# A nanobody interface with a YceI-like protein

The target was a lipid/polyisoprenoid-binding YceI-like domain-containing protein from leotiomyceta. All structures and binding effects described here were predicted by computation, not measured.

Target sequence: MLRKFLILLCYSAAGALATKGVFNPPKGTSFLTIDYRVGFPMNVTTLDGEVAAVPIVSGTIKGRFNGHIVQNVSSSLEGELESDRGVFTSFDARYLFENDDGERILATVLGATSYSSKDLHGLGYATLRTTIKGLEWVNTAMFVAEWMGRYGGRGAEIEIFELTTGGRIDCDPIHAAFPPS

Starting nanobody: QVQLVESGGGLVQPGGSLRLSCAASGFDFSKFSMNWVRQPPGKGLEWVSGILNKTNIKTYADSVEGRFTIIRDNDKKMVYLQMTSLKTEDTAVYYCAKDKGWDPWLLGDLEYLDSEGQGTQVTVSS

Computed backbone of the complex, before any changes:
Amino acid sequence: MLRKFLILLCYSAAGALATKGVFNPPKGTSFLTIDYRVGFPMNVTTLDGEVAAVPIVSGTIKGRFNGHIVQNVSSSLEGELESDRGVFTSFDARYLFENDDGERILATVLGATSYSSKDLHGLGYATLRTTIKGLEWVNTAMFVAEWMGRYGGRGAEIEIFELTTGGRIDCDPIHAAFPPS
Amino acid sequence: QVQLVESGGGLVQPGGSLRLSCAASGFDFSKFSMNWVRQPPGKGLEWVSGILNKTNIKTYADSVEGRFTIIRDNDKKMVYLQMTSLKTEDTAVYYCAKDKGWDPWLLGDLEYLDSEGQGTQVTVSS
Repeated sequence: MLRKFLILLCYSAAGALATKGVFNPPKGTSFLTIDYRVGFPMNVTTLDGEVAAVPIVSGTIKGRFNGHIVQNVSSSLEGELESDRGVFTSFDARYLFENDDGERILATVLGATSYSSKDLHGLGYATLRTTIKGLEWVNTAMFVAEWMGRYGGRGAEIEIFELTTGGRIDCDPIHAAFPPS
Repeated sequence: QVQLVESGGGLVQPGGSLRLSCAASGFDFSKFSMNWVRQPPGKGLEWVSGILNKTNIKTYADSVEGRFTIIRDNDKKMVYLQMTSLKTEDTAVYYCAKDKGWDPWLLGDLEYLDSEGQGTQVTVSS
């Protein structure tokens, strides 16, 4: 009886969203936001196109961690991506986050930025590595980053979301669910 | 050696139209974003419009959006600014500028631009 009831609840929720899937969509939970500024890029012409190395001038971090981006060691590499669907750049960033106590998180973001006449917008995978007490769980968590900027602003806002499973559409349990509880 | 030569300015009444031209030489034109900037009388430089090097993505300052159109011709190494519905506050010397390197992220940033030409005067008055 209880198993049949749980199966009905899962199918009711999944039936509105799925056509041919195995899993419900992953869930994103906000972890932190960054408001950051960039400096002038240094450009390199490669055989595959132009790449810009973009320094970080400043960044304010708020959320489950509060602090700043450490400049001089934090930057992004941004290269051309071929597409018939618009203008895109790769986004390959390494940041060092630091709080007022001098505690640090090493962050990476790997994704792409899309460009319009009005703004830029991007999505990427993020990793966080740290030994900060109470945040050790981030070392094995999965994250996504989303960012948006406006021309002339010299920066963007980034939000990082923890990614968790939406579960199977058929409600079969996931015993090794990512991340572990 | 980078050369940018602006032309097409003049005296026009409010509501009128002008088309500015910029002839570019001395660099690989198709690799750079091109921009128009202007200097109103007694004021500093103001960014007007930009166009990316490999696409038709065009950007405009709020004060000119809907009235001005930027156009590039990579074969002729030309940039144009089609201005319509001109206002007295559009009075300025207009300069063509290239960016300092490829980065769409900084399009519209005055400090990221190189202006080399003498400019062309646009005067809007009755």

Numbering is sequential along each chain, without an antibody scheme. Residues belong to the nanobody unless marked as the target's.

The starting design sat mainly on its long CDR3 loop. W102 lay against target G79, E80 and T89, while W105 reached a largely nonpolar patch including target V38 and L120. D109 and E111 paired with target R154, and Y112 covered target F40 and P41. Outside that loop, I57, T59 and E65 lined target residues Y115 to K118.

## The surface around target V87 and Y115

The first candidate was I57E/P104A. I57 had rested on target V87, Y115 and S116, and P104 on the same tyrosine. The predicted effect was negative. No reliable pose emerged, possibly because a charge suited this surface poorly or because the loop lost proline's rigidity.

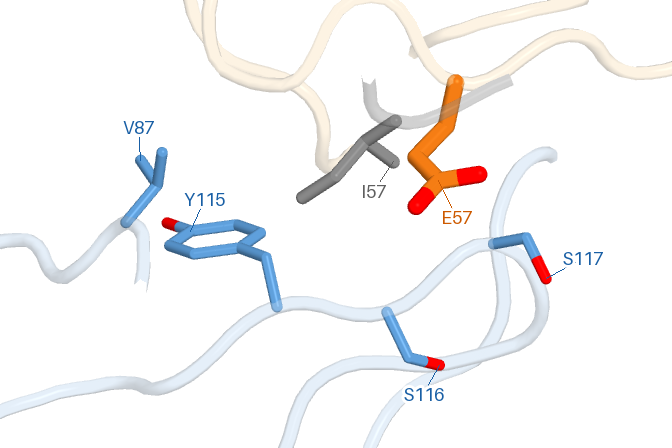
I57E beside target V87, Y115, S116 and S117, with the old side chain gray, the new one orange and target residues blue. Each close-up shows one of several predicted models, with close polar atoms joined by dashes; the text follows the consensus of the predictions, so the two can differ.

K31E/I57Y put an aromatic ring at the same site and reversed the charge of K31, which had grazed target T45 and E50. The pair was computed to be unfavorable against the start. The complex could not be modelled with confidence; crowding by tyrosine and repulsion from target E50 were both plausible causes.

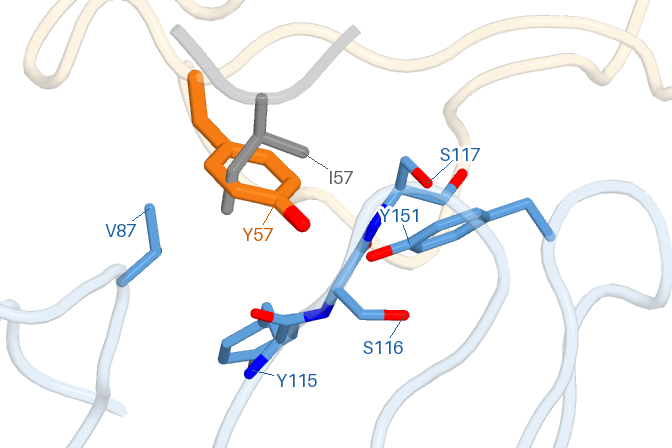
I57Y with target V87, Y115, S116, S117 and Y151.

P104K/D109N replaced the proline against target Y115 and the aspartate paired with target R154. The predicted effect was negative, and the binding geometry became uncertain. Both replacements made the loop more positive, which may have been costly near an arginine.

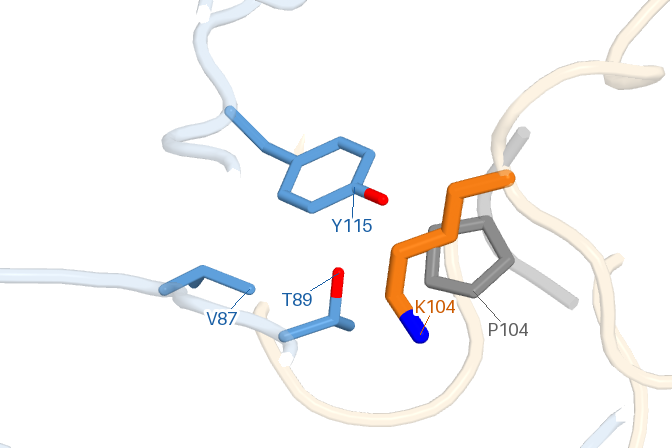
P104K with target V87, T89 and Y115.

## CDR3 around target F40, P41 and R154

In L107D/Y112R, the leucine had shared a backbone hydrogen bond with target G152, and the tyrosine had covered target F40 and P41. This candidate was computed to be unfavorable. It had no dependable placement, perhaps because charged side chains substituted poorly for hydrophobic ones.

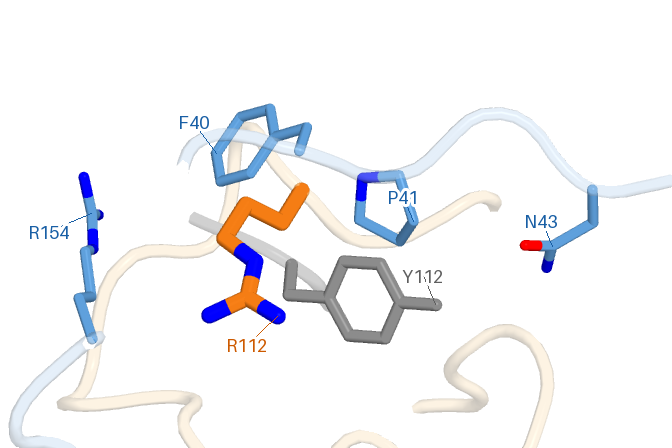
Y112R, overlaid on the earlier design's pose, with target F40, P41, N43 and R154.

G101L/Y112R combined the same arginine with a replacement of G101, which had lightly touched target N43. The predicted effect was negative, again without a trustworthy pose. Loss of the tyrosine ring was the common suspect, although Y112R was never tried alone.

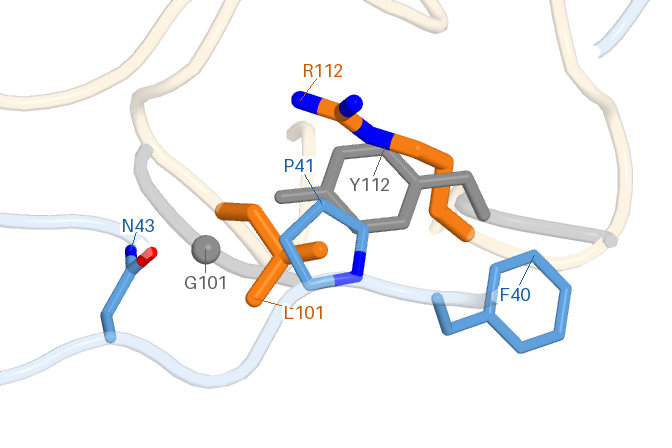
Y112R and G101L with target F40, P41 and N43.

W105A/D109Q removed the indole lying among target Y36, V38, L120, W147, G155 and A156, along with a charge facing target R154. It was computed to be unfavorable, so the start remained the incumbent. The pose was unresolved, plausibly reflecting lost nonpolar burial, lost charge pairing or both.

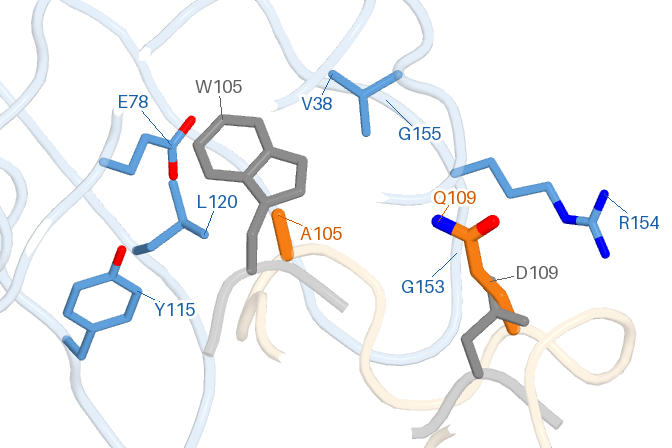
W105A and D109Q with target V38, E78, Y115, L120 and R154.

## The target loop from Y151 to R154

T59I changed a single residue, one that touched target S117 and Y151. Its predicted effect was positive, and it became the incumbent. Isoleucine kept both neighbors, while L107 exchanged its backbone bond to target G152 for contact with target Y151. A more hydrophobic side chain probably suited that aromatic ring.

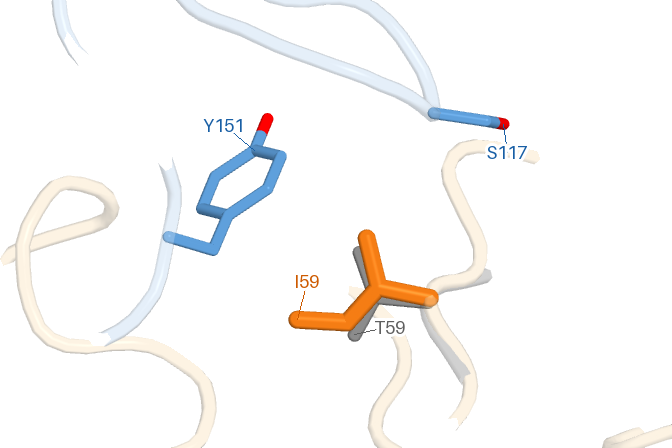
T59I with target S117 and Y151.

On that background, G101T/D109Y altered the glycine near target N43 and the aspartate bridging to target R154. The combination was computed to be unfavorable. T101 hydrogen-bonded to target N43, and Y109 to the backbone of target R154 and G155. These gains may not have repaid the loss of the salt bridge and of W102's backbone bond to target N43.

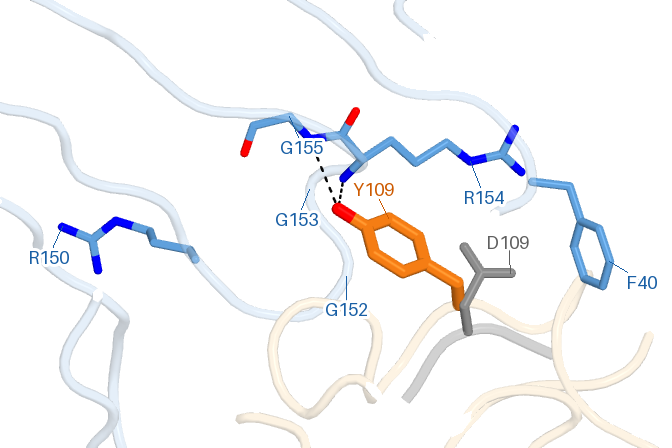
D109Y with target F40, R150 and G152 to G155.

I59F/L106Y enlarged I59, against target S117 and Y151, and L106, against target P41 and R154. Relative to T59I, the predicted effect was negative. F59 retained its partners, and Y106 added target V38, G39 and F40, hydrogen-bonding to the glycine's backbone. However, I57 lost target S116 and P104 lost target T89, suggesting that the extra bulk displaced other residues.

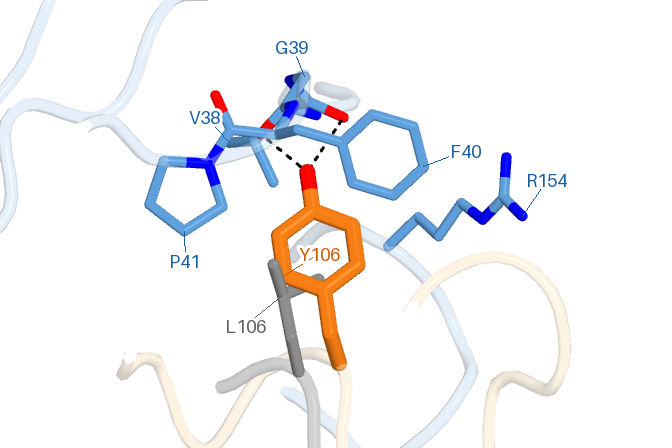
L106Y with target V38 to P41 and R154.

## The acidic strand and the patch around target V38

K54A/D103A removed a lysine salt-bridged to target E80 and E82 and an aspartate lying close to target E78. The pair was computed to be favorable and joined T59I in the incumbent. Both alanines made only marginal contact, but W105 gained a hydrogen bond to target E78 and packing against target P41 and V54, while leaving target Y36 and F91. Relief of repulsion between acids was a likely explanation, though neither replacement was isolated.

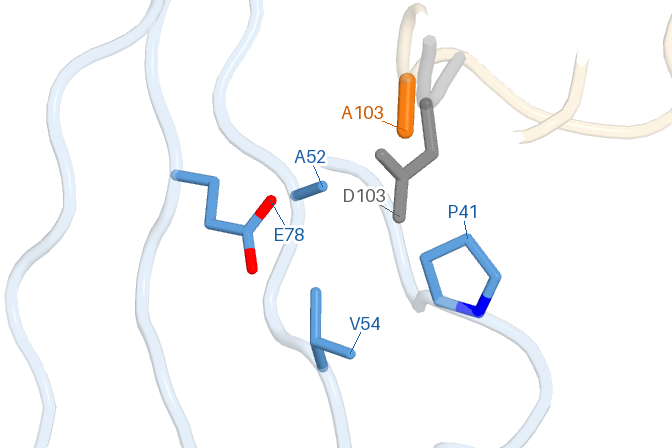
D103A with target P41, A52, V54 and E78.

L52V/Y112H shortened a leucine touching target V87 and replaced the tyrosine that now both leaned on target F40 and hydrogen-bonded to its backbone. The predicted effect was strongly negative. V52 had no consistent partner, and H112 kept the packing without the hydrogen bond. Either smaller residue may have lacked the necessary reach.

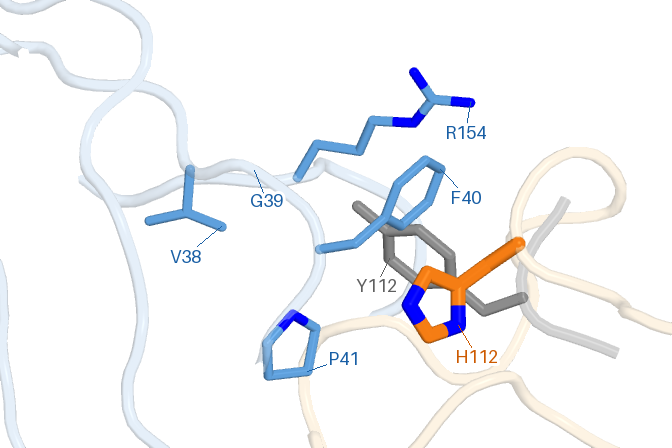
Y112H with target V38 to P41 and R154.

Next came K31R/W105V. K31 had no stable contact in the incumbent, whereas W105 met target V38, P41, V54 and E78. This candidate was computed to be highly unfavorable. R31 formed a salt bridge with target E50 and a hydrogen bond to target T45, but V105 reached only target V38 and L120. The new polar contacts apparently could not compensate for the indole.

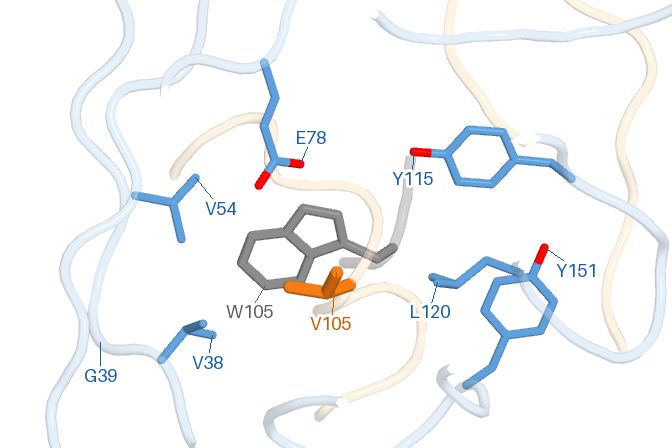
W105V with target V38, V54, E78, Y115 and L120.

W105S replaced that same tryptophan alone. A large negative effect was predicted. Serine merely brushed target E78, Y115 and L120. Together with the alanine and valine candidates, this suggested that the site needed a large side chain to fill it.

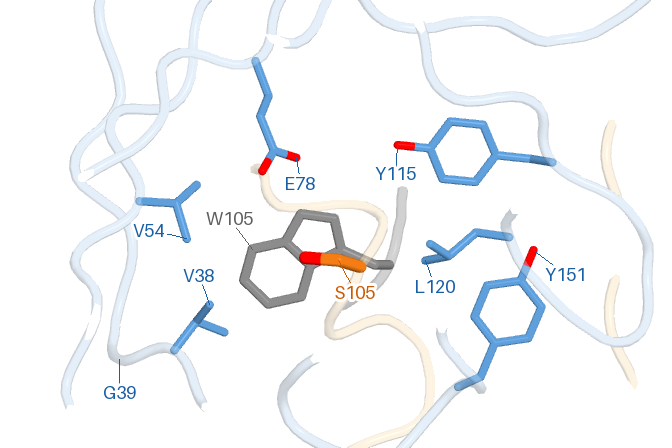
W105S with target V38, V54, E78, Y115 and L120.

## Contacts near target S117, R154 and T89

I57T/E111M changed the isoleucine on target V87, Y115 and S116 and the glutamate that touched target F40 and paired with target R154. It was computed to be markedly unfavorable. No convincing pose remained to show whether added polarity at 57 or lost charge at 111 mattered more.

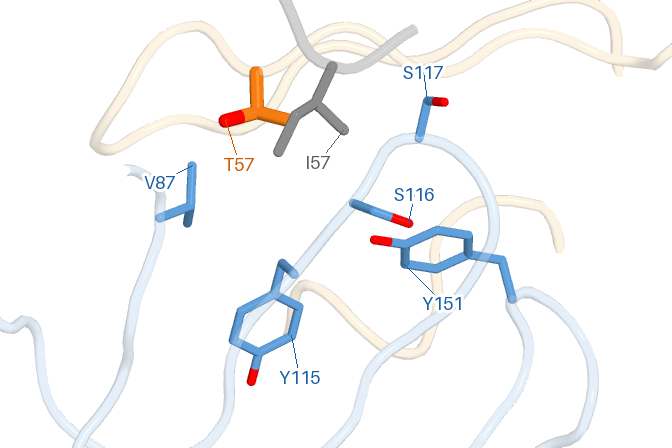
I57T with target V87, Y115, S116, S117 and Y151.

S33A/K58T involved a serine without lasting target contact and a lysine whose backbone hydrogen-bonded to target S117. The predicted effect was positive, and both replacements were carried forward. A33 still lacked a steady partner, and T58 kept the backbone bond. W102 and W105 now packed against target E78, although W105 lost its hydrogen bond there. The contacts did not clearly explain the gain.

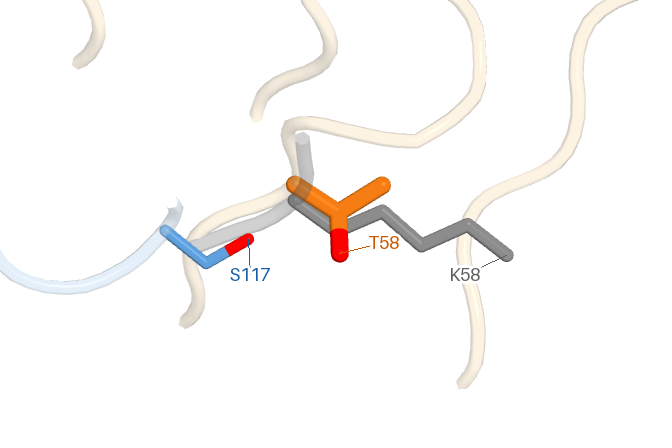
K58T with target S117.

W102Y/Y112Q replaced the tryptophan spanning target E50, A52, E78 to E80 and T89, and the tyrosine over target F40 and P41. Against the new incumbent, the predicted effect was strongly negative. Y102 kept only target E50, E80 and T89 and lost the backbone bond to target N43, while Q112 lost target P41. Reduced coverage at either site could have been responsible.

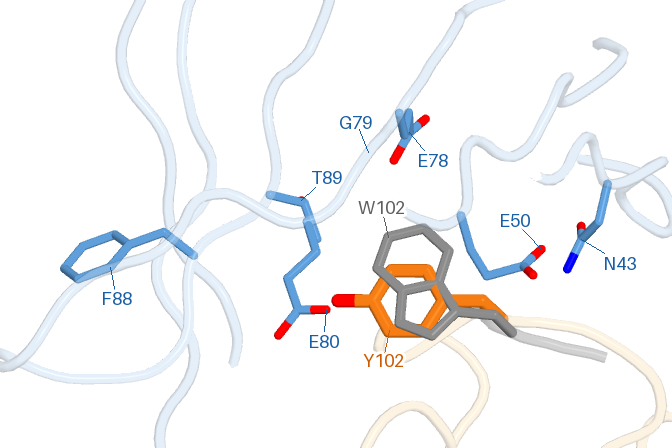
W102Y with target N43, E50, E78 to E80 and T89.

## The interface as a whole

The best design carried S33A/K54A/K58T/T59I/D103A. It was computed to be far more favorable than the start, with a confidently modelled interface.

Final nanobody: QVQLVESGGGLVQPGGSLRLSCAASGFDFSKFAMNWVRQPPGKGLEWVSGILNATNITIYADSVEGRFTIIRDNDKKMVYLQMTSLKTEDTAVYYCAKDKGWAPWLLGDLEYLDSEGQGTQVTVSS

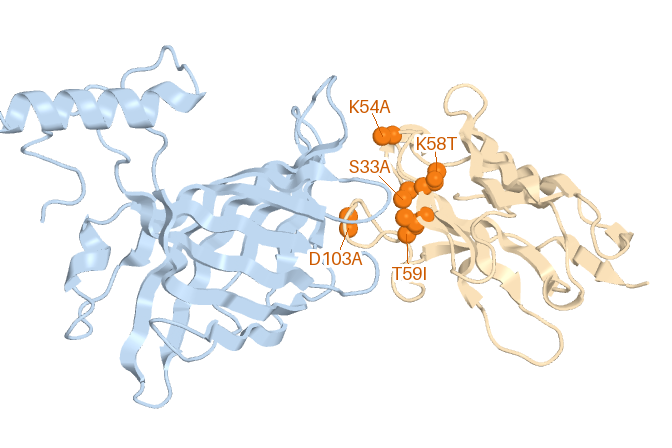
The final complex, with the target pale blue, the nanobody pale orange and side chains that differ from the start as orange spheres.

The predictions favored an aromatic CDR3. The clearest case was W105, which ended against target P41, A52, V54 and E78. Support for W102 across the target's acidic strand and Y112 over target F40 and P41 came only from paired replacements, as did support for P104, I57 and the acids at 109 and 111 facing target R154. Isoleucine at 59, beside target Y151, was favorable on its own. Alanines at 54 and 103 were favored together, as were A33 and T58.

The predictions argued against shrinking W105 and, less directly, against an acid at 103 near target E78, neutralizing the partners of target R154, or adding aromatic bulk at both 59 and 106. Extra contacts were a poor guide to predicted binding when they came at the expense of established ones.